# Side-chain substitutions in a minibinder for a CPCC domain protein

The starting design is an 89-residue minibinder that lays its first helix across the target, with a little support from its second. The target is a cysteine-rich CPCC domain-containing protein from Bacillota. Every structure and binding outcome here is computed, and none comes from measurement.

Target sequence: MKRIKCPCCGYYTIESEDEVIADICGVCFWQYDWIAQKYPDKIIGPNKISLNEATKNYKQHNISDLRFKNEKYTRNPLPEELPQNNE

Starting design: SKLLKKLREEKIIEYHEILSEPWILIKELQMKKKAKLPKVKRKIRKIRRKIYKLSKKMLNEPFEINEEEFEEEVEEIMEEAEELIEEIN

Computed backbone of the complex, before any changes:
């Protein structure tokens, strides 16, 4: 099984099983979207924020989308999701 | 040609935005406590497959899509997702 890095938080939380992936990162709540990730400054796709904005939100508030900051949608990364265990 | 490649990309982005709405509902569904129930998981997976089929069609054949029919299919998926949200609310 190969884990894919979430582009927002940098942890390996995405488990690719299909060519088109919309998995939700359990750490930062970013929904994987290769089109939005190709254009990181554009507000495009279901996240309704740009990847660059989502990354800033994660660094400051531990979640990609501030609309959900009072929800229990995020968690700390698991050991197997850490870069040192996947790179 | 460069122009044709650019027009293809613009069309894919256009359909991707239309598909954003059912992806948002799926995200909401997956965050519900009852989304862990096997019956609900199967219903969510079924809806995801319908969205995935449309996504493949837009990526492979963006110029062959009838826009009105595409939007009608998306609306049907939205209704199915909304019904499931109400069921497990």
């Amino acid at each position: 099984m190969k884990r894919i890095k979430c582009p927002c938080c940098g942890y390996y939380t995405i488990e690719s099983e299909d060519e088109v992936i919309a998995d939700i990162c359990g750490v930062c709540f970013w929904q994987y979207d290769w089109i939005a990730q190709k254009y990181p400054d554009k507000i495009i796709g279901p996240n309704k924020i740009s990847l660059n904005e989502a990354t800033k939100n994660y660094k400051q508030h531990n979640i990609s989308d501030l609309r959900f900051k009072n929800e229990k949608y995020t968690r700390n990364p698991l050991p197997e999701e850490l870069p040192q265990n996947n790179e | 040609s460069k122009l044709l490649k650019k027009l293809r990309e613009e069309k894919i982005i256009e359909y991707h935005e239309i598909l954003s709405e059912p992806w948002i509902l799926i995200k909401e569904l997956q965050m519900k406590k009852k989304a862990k129930l096997p019956k609900v998981k199967r219903k969510i997976r079924k809806i995801r497959r319908k969205i995935y089929k449309l996504s493949k069609k837009m990526l492979n054949e963006p110029f062959e899509i009838n826009e009105e029919e595409f939007e009608e299919e998306v609306e049907e998926i939205m209704e199915e997702a909304e019904e499931l949200i109400e069921e497990i609310n």

Helix 1 runs from Glu9, beside the target's Lys38 and Tyr39, along the target loop spanning Ile44 to Lys48, to Met31, which rests on target Phe29 and Tyr73. From helix 2, Arg48 pairs with target Asp23 and Leu59 leans on target Trp34.

Residues belong to the binder unless identified as the target's. Each variant is built on and compared with the current lead, initially the starting design.

## Phenylalanine in place of Glu9

How should the Phe9 variant rank against the starting design? Below it in predicted binding.

Glu9 forms a salt bridge with target Lys38 and a hydrogen bond with target Tyr39. Phenylalanine lies against that tyrosine but makes neither polar link, which may explain the drop, although contacts also shift elsewhere. Glu9 stays.

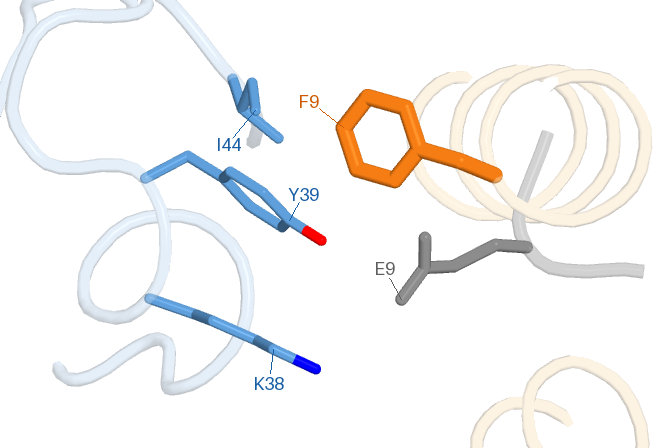
Phenylalanine (orange) in place of Glu9 (gray), with target Lys38, Tyr39 and Ile44 (blue). These views use one predicted model apiece and draw its polar contacts as dashes; only those that persist from model to model count as bonds in the text.

## Methionine in place of Trp23

Is the Met23 variant a stronger binder than the current lead? Yes, it is predicted to be far stronger.

Tryptophan meets target Ala22 and Pro46. Methionine keeps both and adds target Ile21 and Asp33, while its backbone hydrogen-bonds to target Gln31. A flexible nonpolar chain probably fits this space better than a broad, rigid ring. This variant becomes the current lead.

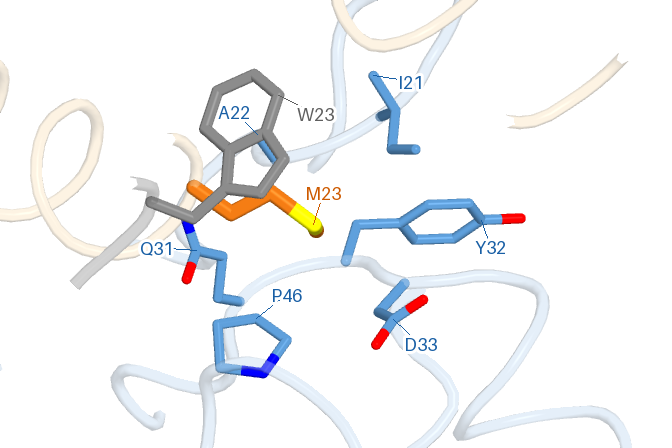
Methionine in place of Trp23, with target Ile21, Ala22, Gln31, Asp33 and Pro46.

## Phenylalanine in place of Ile24

Will Phe24 let the binder engage the target more strongly? No, less strongly, by prediction.

Isoleucine sits against target Pro46, whereas phenylalanine only grazes target Pro46 and Gln31. Glu17 also loses its salt bridge to target Lys48. The ring appears poorly shaped for this loop, and Ile24 stays.

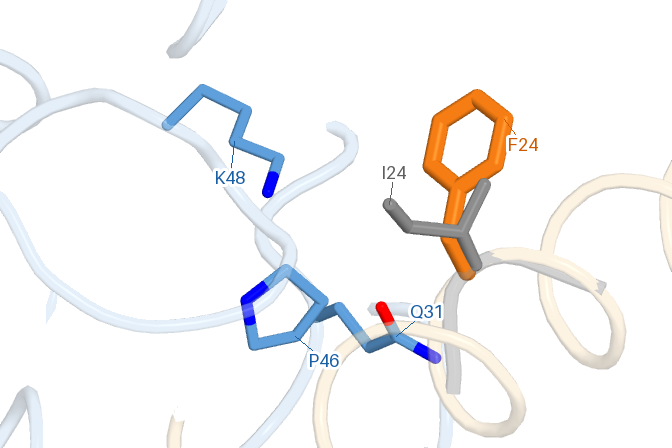
Phenylalanine in place of Ile24, with target Gln31, Pro46 and Lys48.

## Alanine in place of Ile24, glutamate in place of Arg45

Do Ala24 and Glu45 reduce affinity? Yes, predicted affinity decreases.

Alanine scarcely reaches target Pro46. On helix 2, Arg45 has no stable partner, and glutamate brings a negative charge close to target Glu19. Lost packing and repulsion could both contribute, and neither substitution is kept.

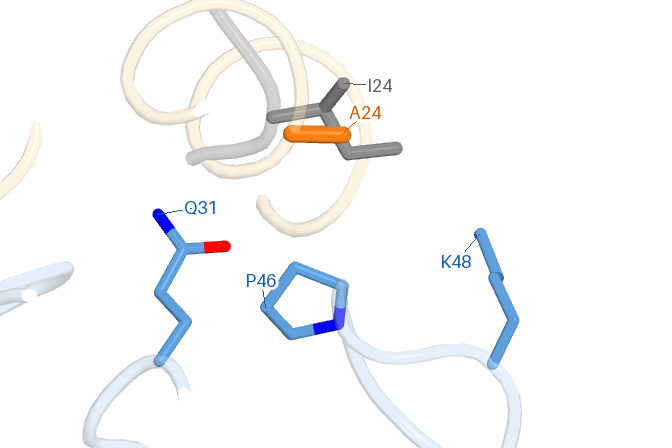
Alanine in place of Ile24, with target Gln31, Pro46 and Lys48.

## Methionine in place of Ser55

Where does the Met55 variant rank? Level with the current lead in modelled binding.

Ser55, on helix 2, touches and hydrogen-bonds to target Trp34. Methionine trades that bond for wider packing across target Ile21, Trp34 and Ile35. The exchange seems even, and Ser55 stays.

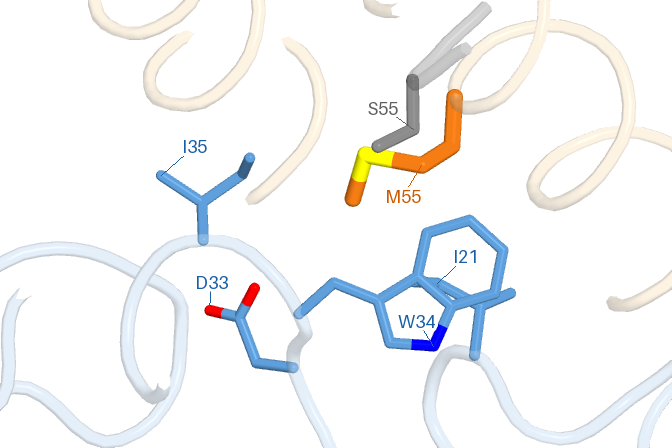
Methionine in place of Ser55, with target Ile21, Trp34 and Ile35.

## Histidine in place of Ile13

Is the His13 variant a stronger binder? No, it is predicted to be equivalent.

Both side chains lie against target Lys42 and Ile44, and histidine also reaches target Tyr39. The ring apparently does much the same job as isoleucine, which is retained.

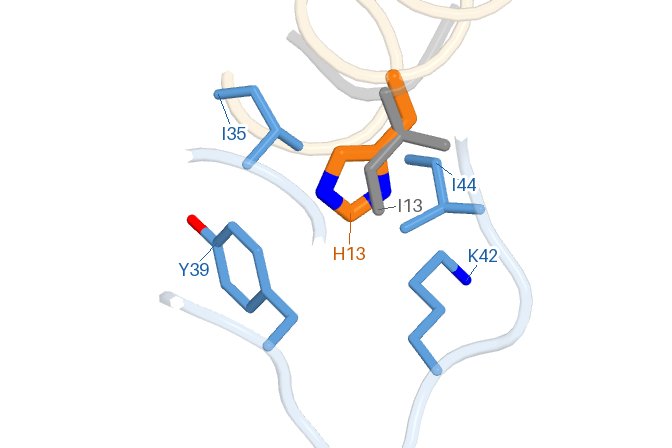
Histidine in place of Ile13, with target Tyr39, Lys42 and Ile44.

## Lysine in place of His16

Will Lys16 strengthen the binder's hold? No, the computed hold is far weaker.

His16 hydrogen-bonds to target Asp33 and nestles against target Asp33 and Ile35. Lysine replaces these contacts with salt bridges to target Glu19 and Asp33. Charge pairing by a flexible chain seems a poor substitute for a compact ring that both packs and bonds. His16 stays.

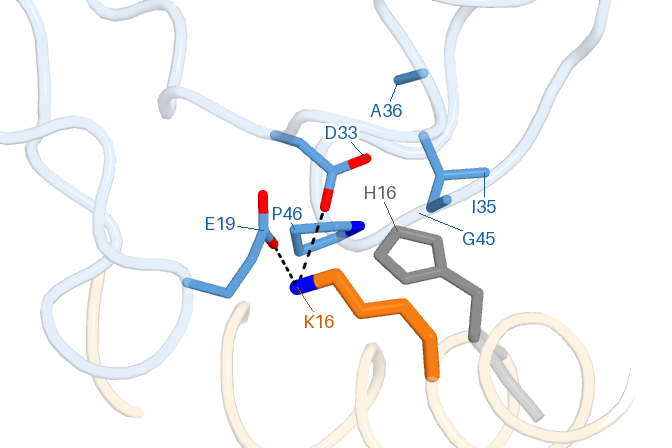
Lysine in place of His16, with target Glu19, Asp33 and Ile35.

## Arginine in place of Glu9, alanine in place of Lys27

Do Arg9 and Ala27 reduce affinity? No, predicted affinity seems steady.

In the current lead, Glu9 simply rests on target Tyr39, and arginine does likewise despite its opposite charge. Alanine keeps lysine's contact with target Ile24 but gives up target Phe29. The pair is tolerated but not carried forward.

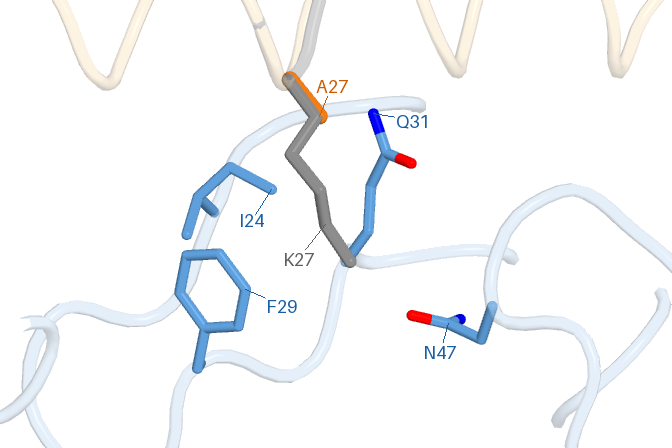
Alanine in place of Lys27, with target Ile24 and Phe29.

## Arginine in place of Glu17, leucine in place of Tyr52

How does the variant with Arg17 and Leu52 rank? Its predicted binding is level with the current lead's.

Arginine only brushes target Ile44, losing glutamate's salt bridge to target Lys48 and hydrogen bond to the target's Gly45 backbone. On helix 2, leucine keeps target Ile21 but loses target Glu19 and Trp34. The contacts do not explain why these losses cost so little. The lead is unchanged.

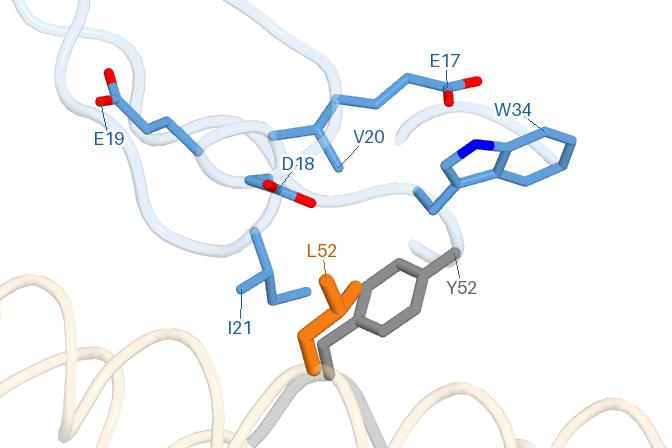
Leucine in place of Tyr52, with target Glu19, Ile21 and Trp34.

## Arginine in place of Lys27, valine in place of Arg48

Is the variant with Arg27 and Val48 a stronger binder? Yes, it is modelled as stronger.

Arg27 preserves packing against target Ile24 and Phe29 and adds a hydrogen bond to the target's Pro46 backbone, despite approaching the like charge of target Arg67. Valine exchanges contact with target Ala22 and a salt bridge to target Asp23 for nonpolar contact with target Ile21. Ser20 also gains a hydrogen bond to target Lys48. Either substitution could be responsible, and both enter the current lead.

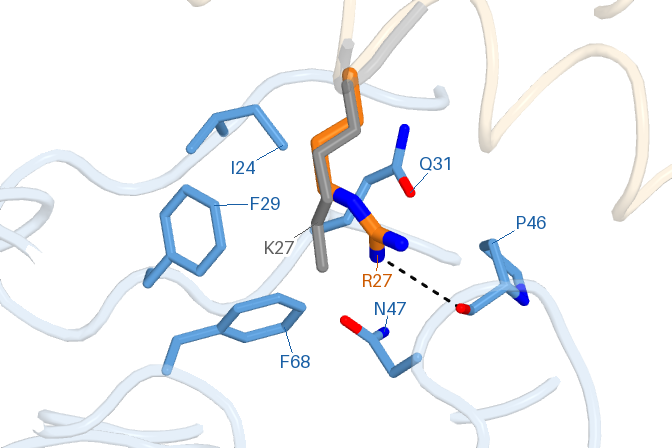
Arginine in place of Lys27, with target Ile24, Phe29 and Pro46.

## Methionine in place of Ile26, isoleucine in place of Met58

Will Met26 and Ile58 let the binder engage more strongly? Yes, stronger engagement is expected.

Ile26 presses on target Ala22, while methionine only skims target Ala22 and Gln31. Position 58, on helix 2, meets target Ile35 either way. The benefit may be indirect, since Gln30 gains a hydrogen bond to the target's Ala22 backbone and Leu59 reaches target Lys38. Both substitutions are carried forward.

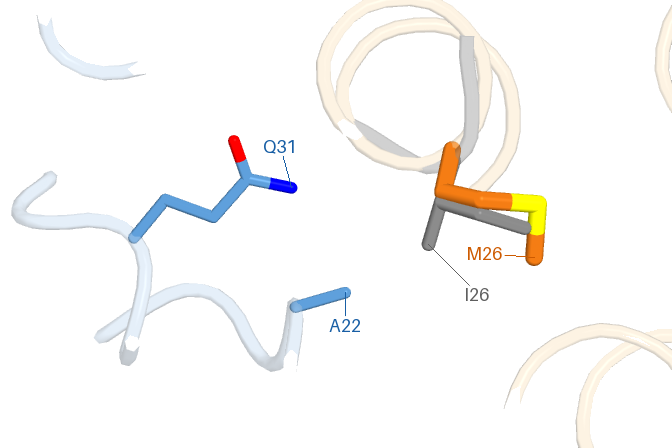
Methionine in place of Ile26, with target Ala22 and Gln31.

## Glutamine in place of Met26, phenylalanine in place of Met31

Do Gln26 and Phe31 reduce affinity? Yes, predicted affinity falls sharply.

Glutamine adds hydrogen bonds to target Gln31 and the target's Ala22 backbone. Phenylalanine keeps target Phe29 but exchanges target Tyr73 for target Ile24. Meanwhile, Met23 loses its packing against target Ile21 and Ala22, as does His16 against target Asp33. Disturbing those central contacts may outweigh the new bonds, though neither substitution can be blamed alone. Both are dropped.

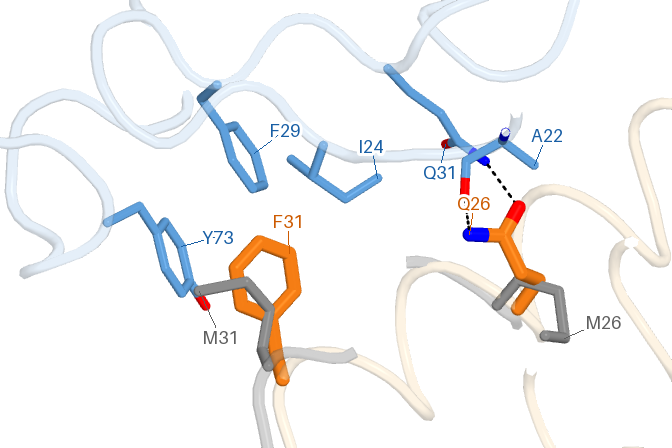
Glutamine in place of Met26 and phenylalanine in place of Met31, with target Ala22, Phe29, Gln31 and Tyr73.

## Tryptophan in place of Glu17, aspartate in place of Tyr52

Where does the variant with Trp17 and Asp52 rank? Alongside the current lead in computed binding.

Tryptophan gives up glutamate's polar links and spreads over target Ile43, Ile44, Gly45 and Lys48. Aspartate loses target Val20 and Trp34 and sits near the negative charge of target Glu19. A gain at one site might offset a loss at the other. Neither is kept.

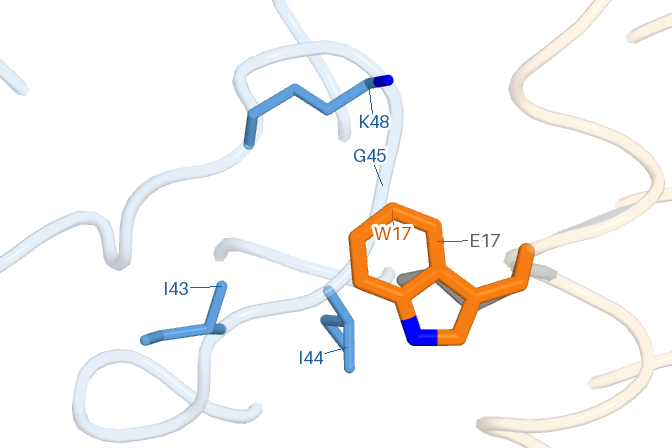
Tryptophan in place of Glu17, with target Ile43, Ile44, Gly45 and Lys48.

## Tyrosine in place of Glu9, leucine in place of Ile12

Do Tyr9 and Leu12 make a stronger binder? No, the prediction is for an equivalent one.

Position 9 still rests on target Tyr39, and leucine firms up isoleucine's glancing contact with target Ile35 and Tyr39. However, Glu17 and Ser20 lose hydrogen bonds to the target loop, perhaps cancelling any benefit. The lead stands.

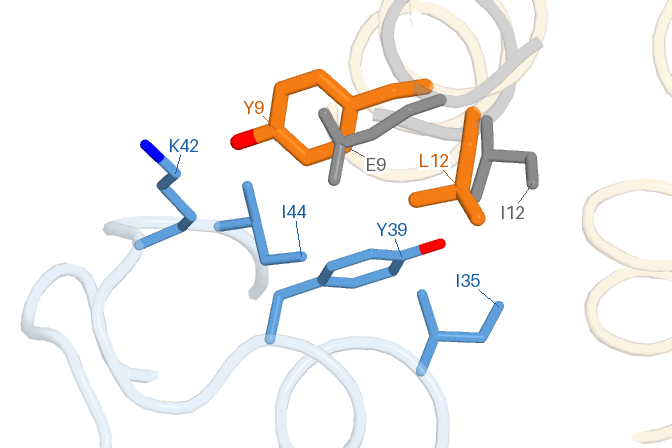
Tyrosine in place of Glu9 and leucine in place of Ile12, with target Ile35 and Tyr39.

## Alanine in place of Met26, lysine in place of Val48

Will Ala26 and Lys48 tighten binding? No, it is expected to stay about the same.

Alanine, like methionine, makes only faint contact with target Ala22 and Gln31. Lysine leaves target Ile21 to touch target Ala22 and form a salt bridge with target Asp23, plausibly a fair trade. The pair is not adopted.

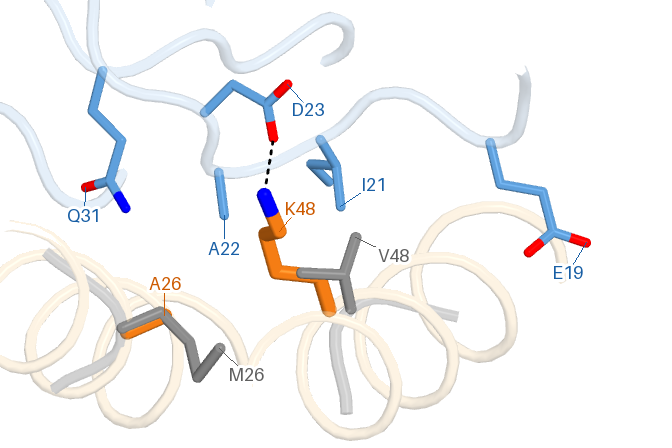
Alanine in place of Met26 and lysine in place of Val48, with target Ile21, Ala22, Asp23 and Gln31.

## Aspartate in place of His16, lysine in place of Gln30

Do Asp16 and Lys30 reduce affinity? Yes, modelled affinity drops greatly.

Aspartate keeps target Ile35 and bonds to the target's Gly45 backbone, but sets a negative charge beside target Asp33, histidine's hydrogen-bond partner. Lysine swaps glutamine's contacts with target Ala22 and Ile24 for a salt bridge to target Asp23. Losing histidine is a plausible cause, given the Lys16 result, but Lys30 may contribute. Neither is kept.

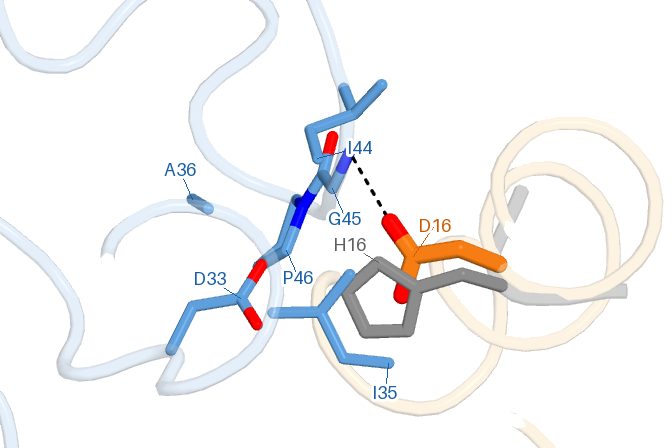
Aspartate in place of His16, with target Asp33, Ile35 and Gly45.

## Phenylalanine in place of Tyr52

How should the Phe52 variant rank? Level with the current lead in predicted binding.

Both rings cover target Glu19, Val20, Ile21 and Trp34, suggesting that the hydroxyl adds little. Tyr52 stays.

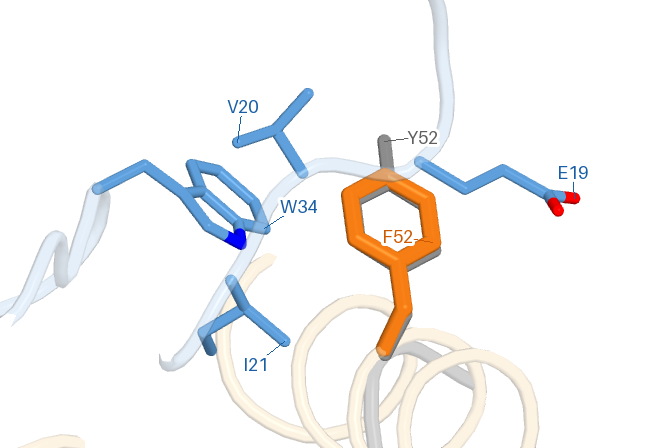
Phenylalanine in place of Tyr52, with target Glu19, Val20, Ile21 and Trp34.

## Lysine in place of Val48

Does Lys48 alone make a stronger binder? No, computed binding is equivalent.

Lysine again abandons target Ile21, lying against target Ala22 and Asp23 and forming a salt bridge with the latter. Nonpolar contact and charge pairing seem to serve similarly here, and Val48 stays.

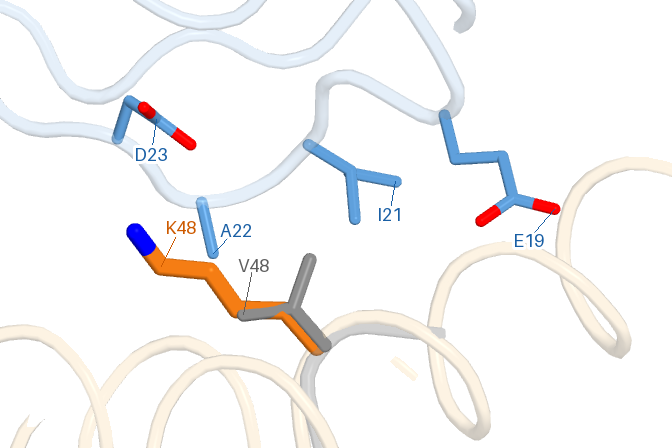
Lysine in place of Val48, with target Ile21, Ala22 and Asp23.

## The resulting design

The best design overall has methionine in place of Trp23, methionine in place of Ile26, arginine in place of Lys27, valine in place of Arg48 and isoleucine in place of Met58. It is predicted to bind far better than the starting design, with a confidently modelled interface.

Final sequence: SKLLKKLREEKIIEYHEILSEPMILMRELQMKKKAKLPKVKRKIRKIVRKIYKLSKKILNEPFEINEEEFEEEVEEIMEEAEELIEEIN

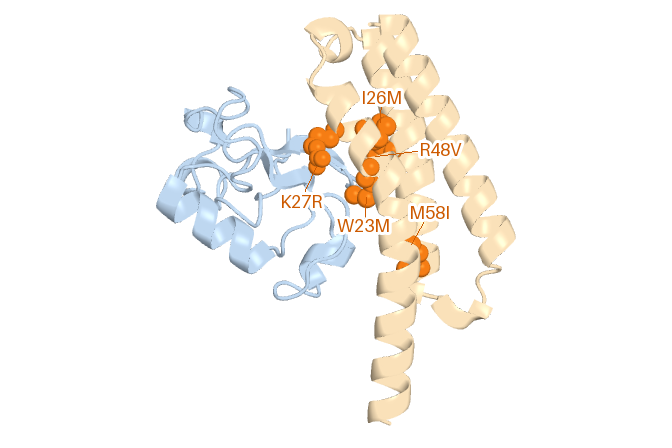
The whole final complex, with the target pale blue, the binder pale orange and side chains that differ from the start as orange spheres.

## What this target wants from a binder

The predictions favor an interface centered on helix 1. The clearest preferences are a flexible methionine at 23, among target Ile21, Ala22, Asp33 and Pro46, and a histidine at 16 that bonds to target Asp33 while touching target Ile35. Isoleucine at 24 suits target Pro46. Arg27 with Val48, and Met26 with Ile58, are favored as pairs, and the case for keeping Gln30 and Met31 likewise rests on paired substitutions.

Helix 2 covers target Ile21, Trp34 and Ile35 with more freedom of choice, accepting valine or lysine at 48, tyrosine or phenylalanine at 52, and serine or methionine at 55. Positions 13 and 17 on helix 1 also appear tolerant.

The predictions disfavor tryptophan at 23, phenylalanine at 24, and lysine or probably aspartate at 16. Phenylalanine at 9 hurts the starting design, although later leads tolerate other residues there. Above all, they favor preserving the fit of His16 and Met23 over adding salt bridges or hydrogen bonds at its expense.